The target is a bacterial chemoreceptor zinc-binding domain-containing protein.

Target sequence: MLHSEEIKNTIGAHGIWKQRLRRAIESGNGDFTVDKIKVDHQCDFGKWLHSLSSDEKNSPHWHNIQQLHAKFHIEAARLFELATQGKQQEALDAMLIGGDFARLSGQLTMAMVKWKSTIT

Starting minibinder sequence: SIADFIEEDFEEAANSPDRIEDFIDLATDIYDTLSDDDDDDDDDDDVEAKRLLRPLLRIARRIYRRLLRRRRRRR

In silico complex, binder last:
Amino acid sequence: MLHSEEIKNTIGAHGIWKQRLRRAIESGNGDFTVDKIKVDHQCDFGKWLHSLSSDEKNSPHWHNIQQLHAKFHIEAARLFELATQGKQQEALDAMLIGGDFARLSGQLTMAMVKWKSTIT
Amino acid sequence: SIADFIEEDFEEAANSPDRIEDFIDLATDIYDTLSDDDDDDDDDDDVEAKRLLRPLLRIARRIYRRLLRRRRRRR
Repeated sequence: MLHSEEIKNTIGAHGIWKQRLRRAIESGNGDFTVDKIKVDHQCDFGKWLHSLSSDEKNSPHWHNIQQLHAKFHIEAARLFELATQGKQQEALDAMLIGGDFARLSGQLTMAMVKWKSTIT
Repeated sequence: SIADFIEEDFEEAANSPDRIEDFIDLATDIYDTLSDDDDDDDDDDDVEAKRLLRPLLRIARRIYRRLLRRRRRRR
């Protein structure tokens, strides 16, 4: 059964993951690879999202969030690839307000909060 | 609601100085997203969240700055 506490914890995991990515881009390396970043189900958010039951996965909220999460990871992978090519400043600039990374992150977070509000 | 989520997260973060920085980051992302979409399709929940976030972020940033000023810089 889906619990609102699970959604809250998962939103927090998304935030932590973003900080890890930022640090990796700033340092020019890390334990990340483009291939790992593209695989949306390897992070804690993605593991949770894909672990849900068939009934929970039939929710339009789930489908919207799954799409946003996948797009977010694709954009994150593009930014990390820039950093590995020595274009760290371009990647950091693309993470600023007005870029797709920030927009997808905020849309994902808001979609999760809205989903949480429907469960209790 | 978005506002209820923000209040709950702030209350948990306010009890932990390390968590207040995480709250500021998350809340800023939400606020920027809501502001970037303004005049598009704001509903009552979006408006309430925007109204809550502005003063709450100001308070959270002041708390964070005070904690930094009281602690020695390790750099």

Nothing here is measured in the lab: structures and binding outcomes alike are computational predictions.

We begin with I2→L + T33→V, and when these mutations enter the starting design, predicted binding improves. The starting binder has no reliable placement on the target. Now its L2, in helix 1, rests against target V113, while its V33, in helix 2, lies across target G106, Q107 and M110. Trading threonine's hydroxyl for a methyl plausibly suits that surface, but we cannot divide the credit between the mutations. Both are carried forward.

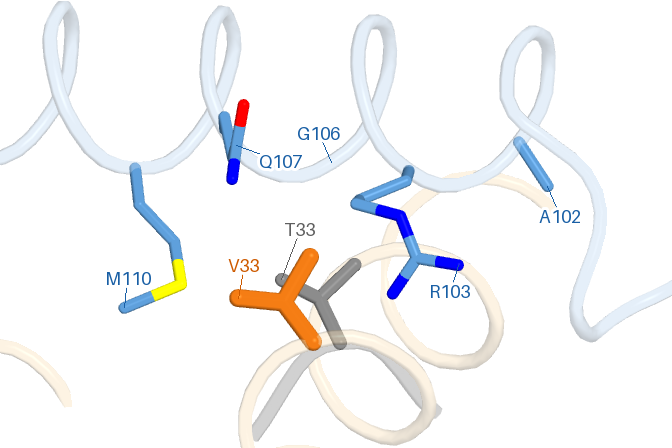
T33→V, with the old side chain in gray, the new one in orange, and target residues including G106, Q107 and M110 in blue. Only one of the repeated predictions is pictured each time, with dashes for its possible hydrogen bonds; the text follows the consensus of the predictions, so the two can differ.

For E12→A, compared with the best design so far, the predicted outcome is a loss. Binder E12 forms a salt bridge with target K8. Alanine has neither the charge nor the reach for that, and the variant cannot be placed with confidence, which suggests that the bridge helps position helix 1. We keep E12.

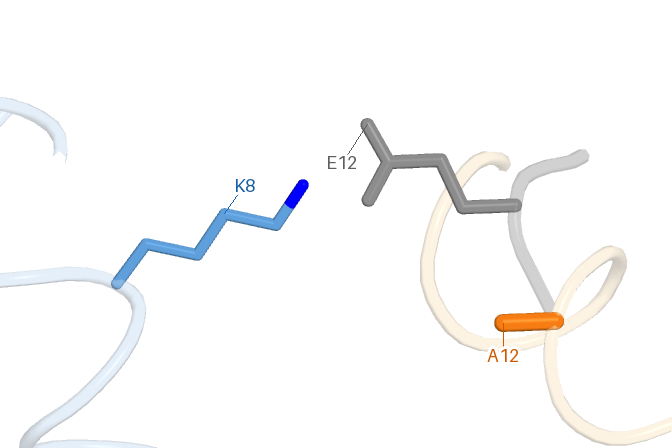
E12→A beside target K8.

Following D32→G, the binder is expected to hold the target more tightly. Binder D32 sits against target I97, whereas glycine only grazes it, so added contact is not the explanation. Perhaps the benefit lies in taking a carboxylate, which prefers water, away from a hydrophobic side chain. This becomes the best design so far.

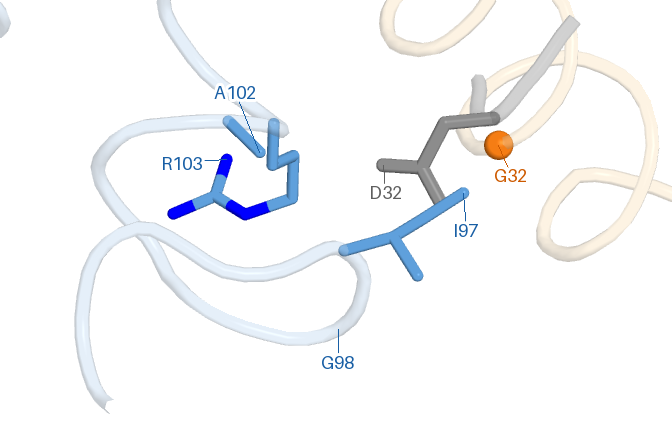
D32→G with target I97, G98, A102 and R103.

The computed effect on affinity of L34→R is strongly detrimental. Binder L34 leans on target M110, a natural pairing of nonpolar side chains. With arginine there, no dependable pose emerges, probably because a long, charged group is a poor partner for the methionine. Leucine stays.

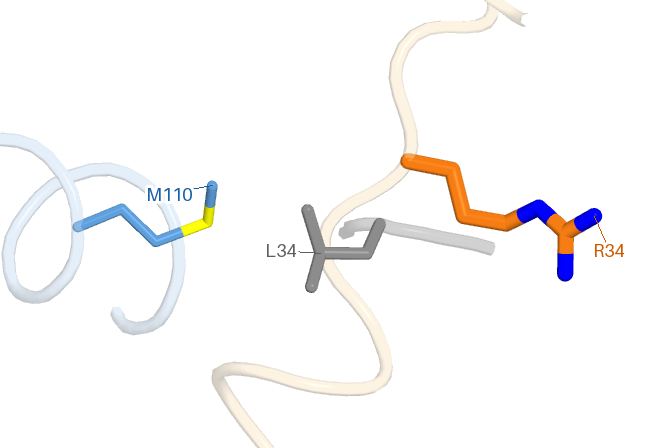
L34→R near target M110, with the variant laid onto the earlier design's pose.

The effect of D29→F on predicted binding is sharply negative. Binder D29 makes a salt bridge to target K18 and a hydrogen bond to target S105. Phenylalanine can make neither; it settles against target R103, G106, Q107 and M110, and the binder shifts. New salt bridges form to target R22 and R23, but binder D25 loses its link to target K18, and binder I30 leaves target T109. The new contacts apparently cannot replace the old, so we keep D29.

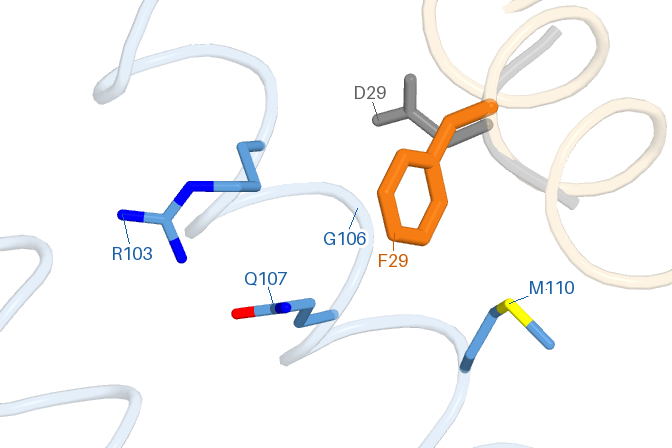
D29→F with target R103, G106, Q107 and M110, the old binder laid onto the new pose.

When L26→D + D29→Y goes into the best design so far, modelled binding declines steeply. We give up the packing of binder L26 against target T109, along with the polar links from binder D29, and the binder's position becomes uncertain. Either mutation could be responsible, and neither is kept.

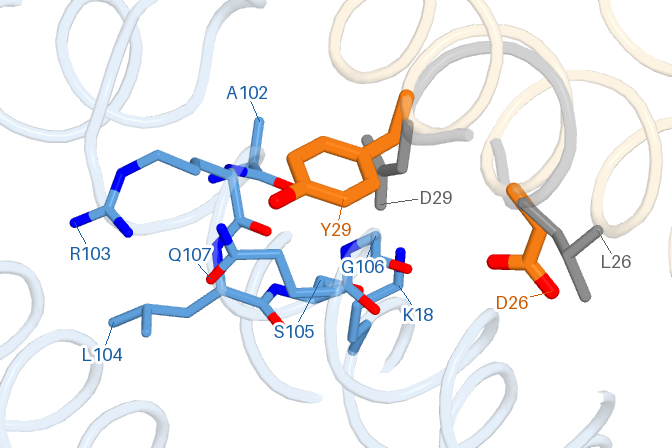
L26→D + D29→Y laid onto the earlier design's pose, near target K18, S105 and G106.

The predicted outcome for L2→I, against the best design so far, is a loss. Binder L2 contacts target V113, while isoleucine meets target M110 and K114 instead. These side chains are the same size but branch at different points, so shape seems to matter here as well as hydrophobicity. We stay with leucine.

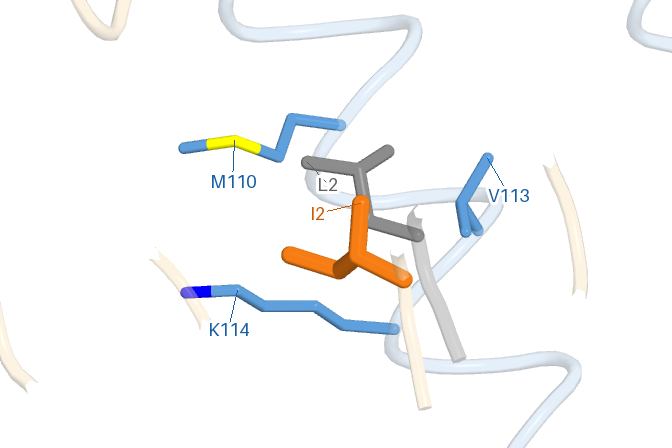
L2→I among target M110, V113 and K114.

Following D29→I + L34→F, the binder is predicted to bind far less tightly. Isoleucine cannot reproduce the aspartate's bonds to target K18 and S105, and phenylalanine puts a bulky ring where leucine meets target M110. No clear pose remains. We leave both behind, without learning whether the ring alone would be tolerated.

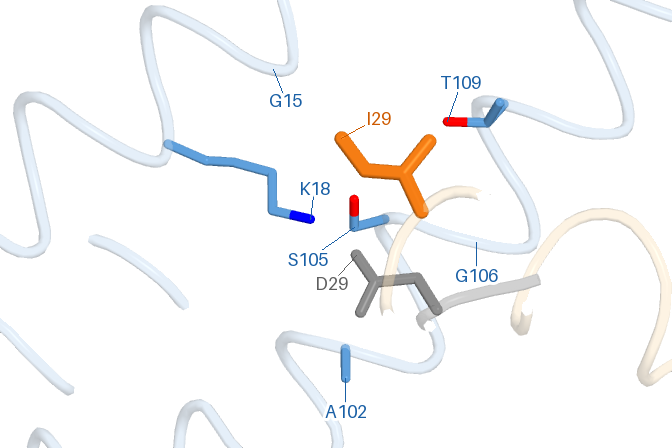
D29→I from the paired variant, with target K18, S105, G106 and T109.

Now take D29→I by itself: its expected effect on affinity is severely detrimental. Again the binder has no trustworthy placement, so this mutation needs no help from position 34 to do the damage. The likely reason is that a hydrocarbon offers nothing to the charge of target K18 or the hydroxyl of target S105. D29 remains.

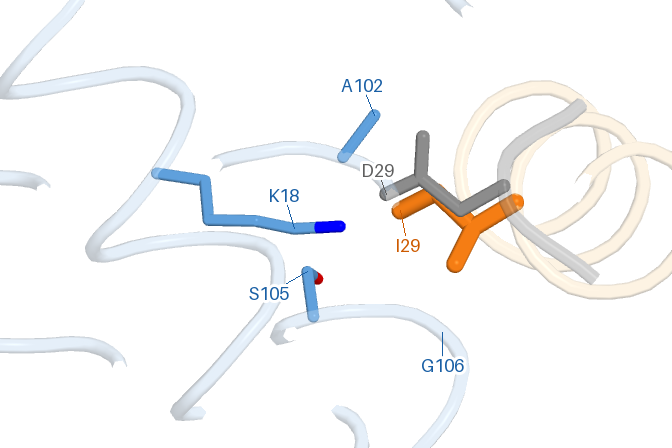
D29→I with target K18, A102, S105 and G106.

The effect of E21→Q on computed binding is essentially neutral. Binder E21 lies against target Q19, and glutamine only brushes it. Neither that contact nor the negative charge appears to count for much in this design. The best design so far is unchanged.

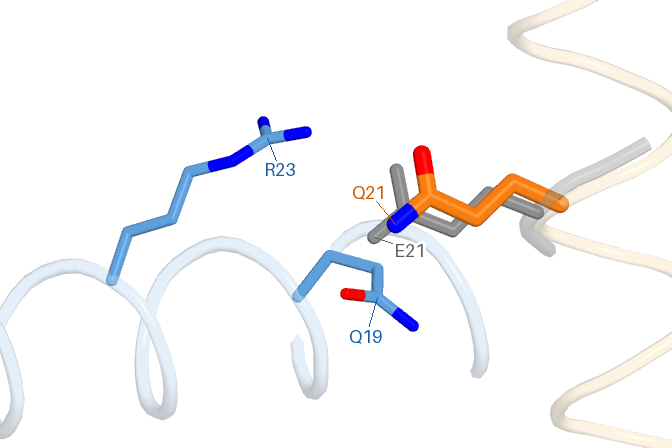
E21→Q beside target Q19 and R23.

When we introduce D25→S, predicted binding declines. Binder D25 forms salt bridges with target K18 and R22, whereas the small, neutral serine scarcely reaches K18. Farther along the helix, binder V33 also loses touch with target R103 and Q107. An acid facing this basic patch seems to help seat helix 2, at least in this background, and we retain it.

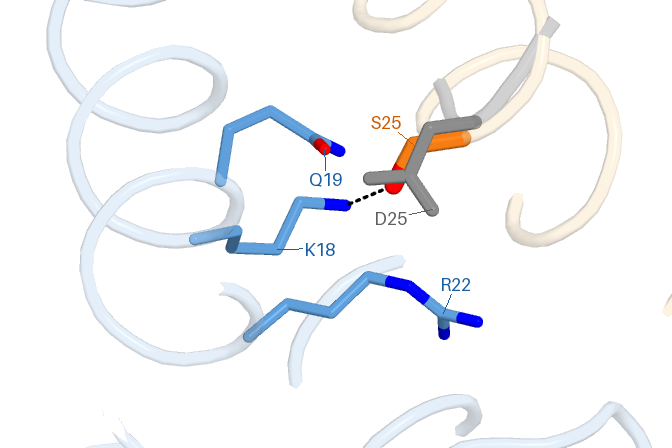
D25→S facing target K18, Q19 and R22.

For L26→V, the modelled outcome relative to the best design so far is a loss. The binder's leucine contacts target T109, while valine contacts target I11. Binder D29 gains packing with target S105 and G106 and a hydrogen bond to T109, but binder V33 loses target R103. The contacts give no clear explanation, though valine is shorter and generally less comfortable in a helix. L26 stays.

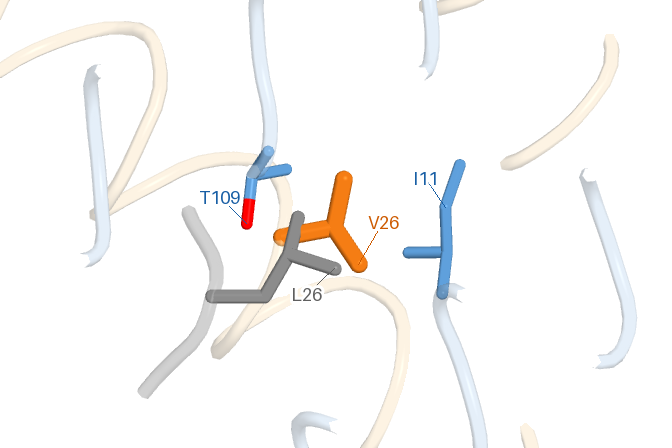
L26→V with target I11 and T109.

Following D22→I, the binder is predicted to bind much more tightly. Its aspartate only skims target I16 and Q19, but isoleucine nestles against target G15 and I16. Glycine leaves an open spot on a helix, and with I16 next door, that spot plausibly welcomes a hydrophobic side chain.

The neighbors adjust too. Binder L26 moves from target T109 to G15, binder D25 gains a hydrogen bond to target Q19, and binder L2 picks up target M110. We carry I22 forward, alongside L2, G32 and V33.

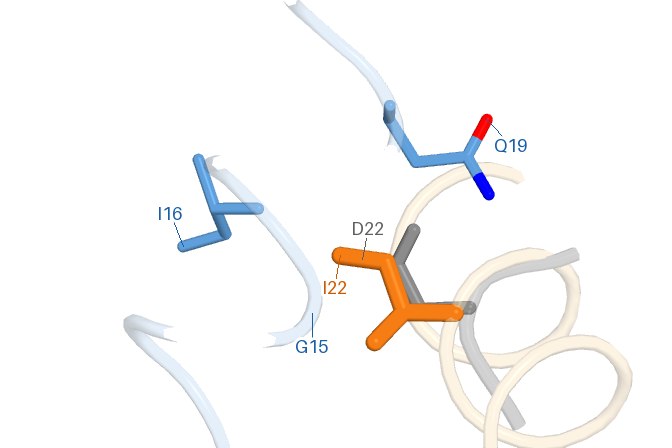
D22→I with target G15, I16 and Q19.

The predicted effect on affinity of I30→V + L53→A is detrimental. Binder position 30 touches target T109 and M110 with either side chain, and position 53, in helix 3, has no consistent target contact before or after. Elsewhere, binder E8 loses its salt bridge to target K8. Smaller side chains might loosen the interface or the binder's own fold, but we cannot tell which mutation matters. Both are dropped.

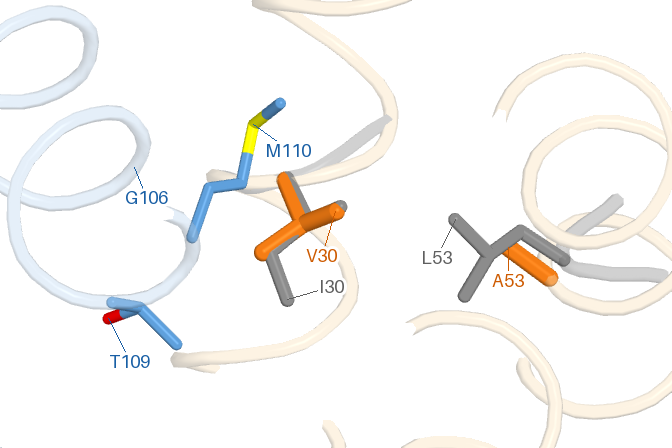
I30→V + L53→A, shown with target G106, T109 and M110.

The effect of L26→D alone on modelled binding is negative. The binder trades leucine's packing against target G15 for a salt bridge to target K18, while its D29 shifts its packing from target S105 to A102. Why might a new salt bridge not pay? That lysine already has binder D25 and D29 as partners, so another acid may crowd like charges while sacrificing nonpolar contact. We keep leucine.

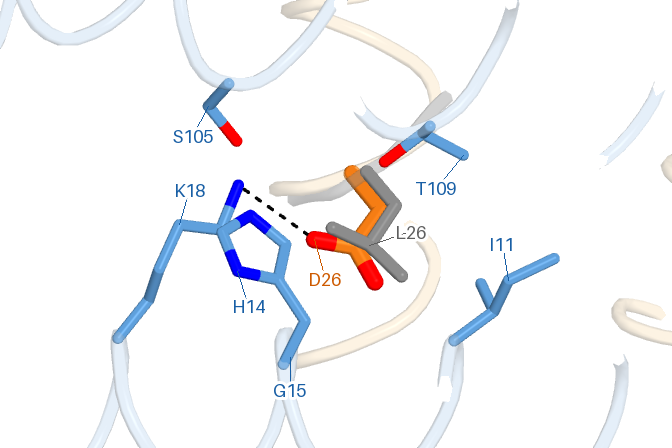
L26→D among target I11, H14, G15, K18 and T109.

When T28→V + D29→L is introduced, predicted binding falls sharply. In the best design so far, binder T28 rests on target I97, and binder D29 engages target K18 and S105. The variant has no reliable pose. Our earlier results make the missing aspartate the main suspect, although the valine is not tested separately. Neither mutation goes forward.

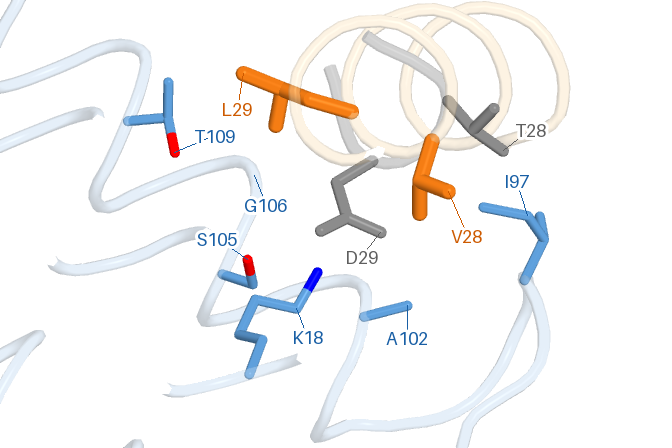
T28→V + D29→L laid onto the earlier design's pose, near target K18, I97 and S105.

For D29→P + V33→A, the computed outcome against the best design so far is a large loss. Proline touches target A102 and S105 but lacks the aspartate's polar bonds, and it may distort helix 2. Alanine keeps only a faint contact with target M110, out of the patch that valine covers. Binder D25 trades its salt bridge with target K18 for a backbone hydrogen bond. New bridges, from binder E21 to target R22 and binder D46 to target K114, evidently do not compensate, and we discard the pair.

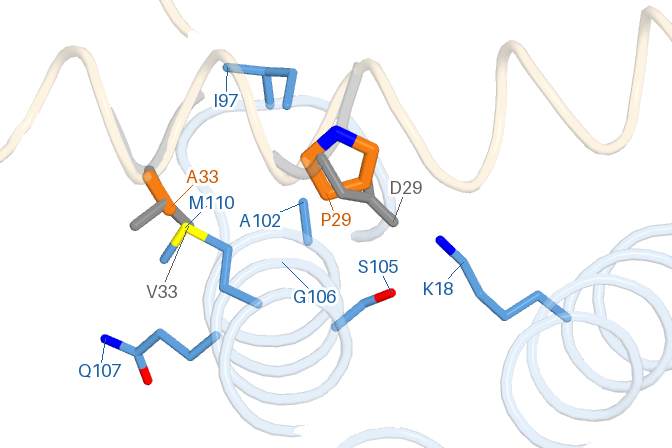
D29→P + V33→A with target K18, A102, S105 and M110.

Following E12→D + D25→S, the binder is expected to bind about as tightly as the best design so far. Binder D12, though shorter, preserves the salt bridge to target K8. Binder S25 gives up the bridges to target K18 and R22 and the hydrogen bond to Q19, but forms a hydrogen bond with K18. Meanwhile, binder E21 gains a hydrogen bond to target Q19, and binder I22 packs against that same glutamine.

Recall that D25→S alone is unfavorable in the earlier background. The difference could come from I22 or from D12, and this variant cannot separate them. We keep E12 and D25.

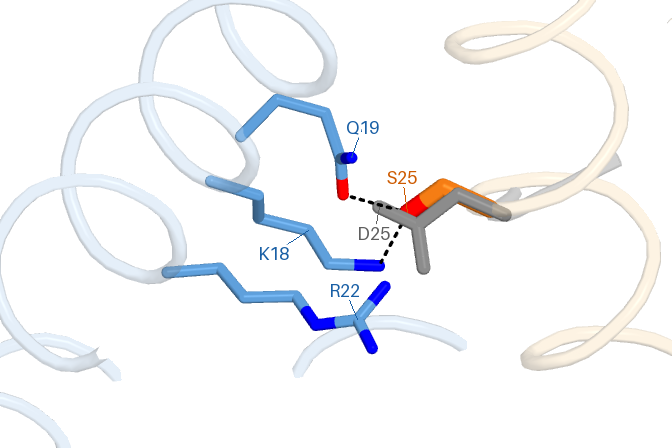
D25→S from the paired variant, with target K18, Q19 and R22.

The expected effect on affinity of L26→D + I59→R is detrimental. Again, binder position 26 exchanges packing against target G15 for a salt bridge to target K18. Binder I22 gains contact with target Q19, but binder D25 loses its hydrogen bond there. Position 59, in the binder's helix 3, makes no lasting target contact as either residue. The result resembles L26→D alone, so we learn little about the arginine, and neither is adopted.

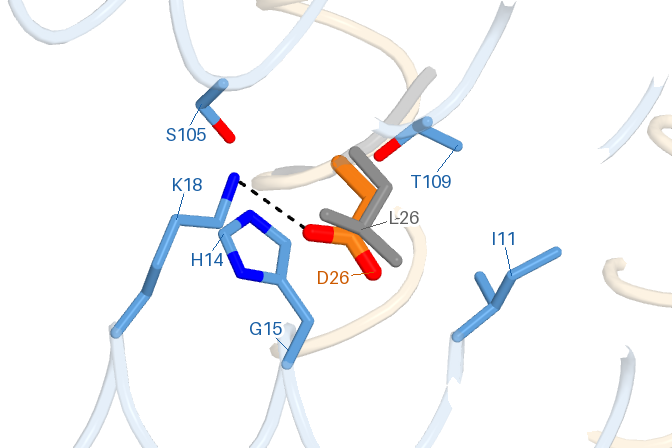
L26→D from the paired variant, with target G15, K18, S105 and T109.

The best design overall therefore carries I2→L + D22→I + D32→G + T33→V. It has a confidently modelled interface and is predicted to bind far better than the starting design.

Final sequence: SLADFIEEDFEEAANSPDRIEIFIDLATDIYGVLSDDDDDDDDDDDVEAKRLLRPLLRIARRIYRRLLRRRRRRR

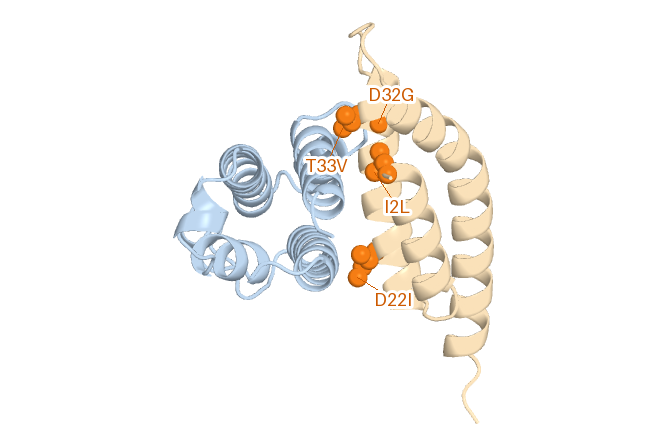
The whole final complex, with the target in pale blue, the binder in pale orange, and side chains that differ from the start as orange spheres.

So what does this target want from a binder? The predictions favor a helix that combines acids for the target's basic residues with well-fitted nonpolar side chains. On binder helix 2, the clearest preference is aspartate at 29, facing target K18 and S105: every variant that replaces it fares far worse, although no small polar or other acidic replacement is tried. Binder D25 adds links to target K18, Q19 and R22, with an importance that depends on context. Binder E21 reaches target R23 in the final model, but tolerates glutamine in an earlier design.

Around those acids, the predictions favor binder I22 and L26 over target G15, with I22 also against target I16, and binder I30, V33 and L34 around target M110. Glycine is preferred to aspartate at binder position 32, near target I97. Helix 1 supplies L2 and F5 against target V113, and acids at 8 and 12 for target K8.

The predictions argue against hydrophobic or aromatic residues at binder position 29, aspartate at 22 or 26, arginine at 34, and alanine at 12. Even similar side chains, isoleucine at 2 or valine at 26, fall short of leucine. They favor keeping the nonpolar packing intact, even where giving it up would buy another salt bridge.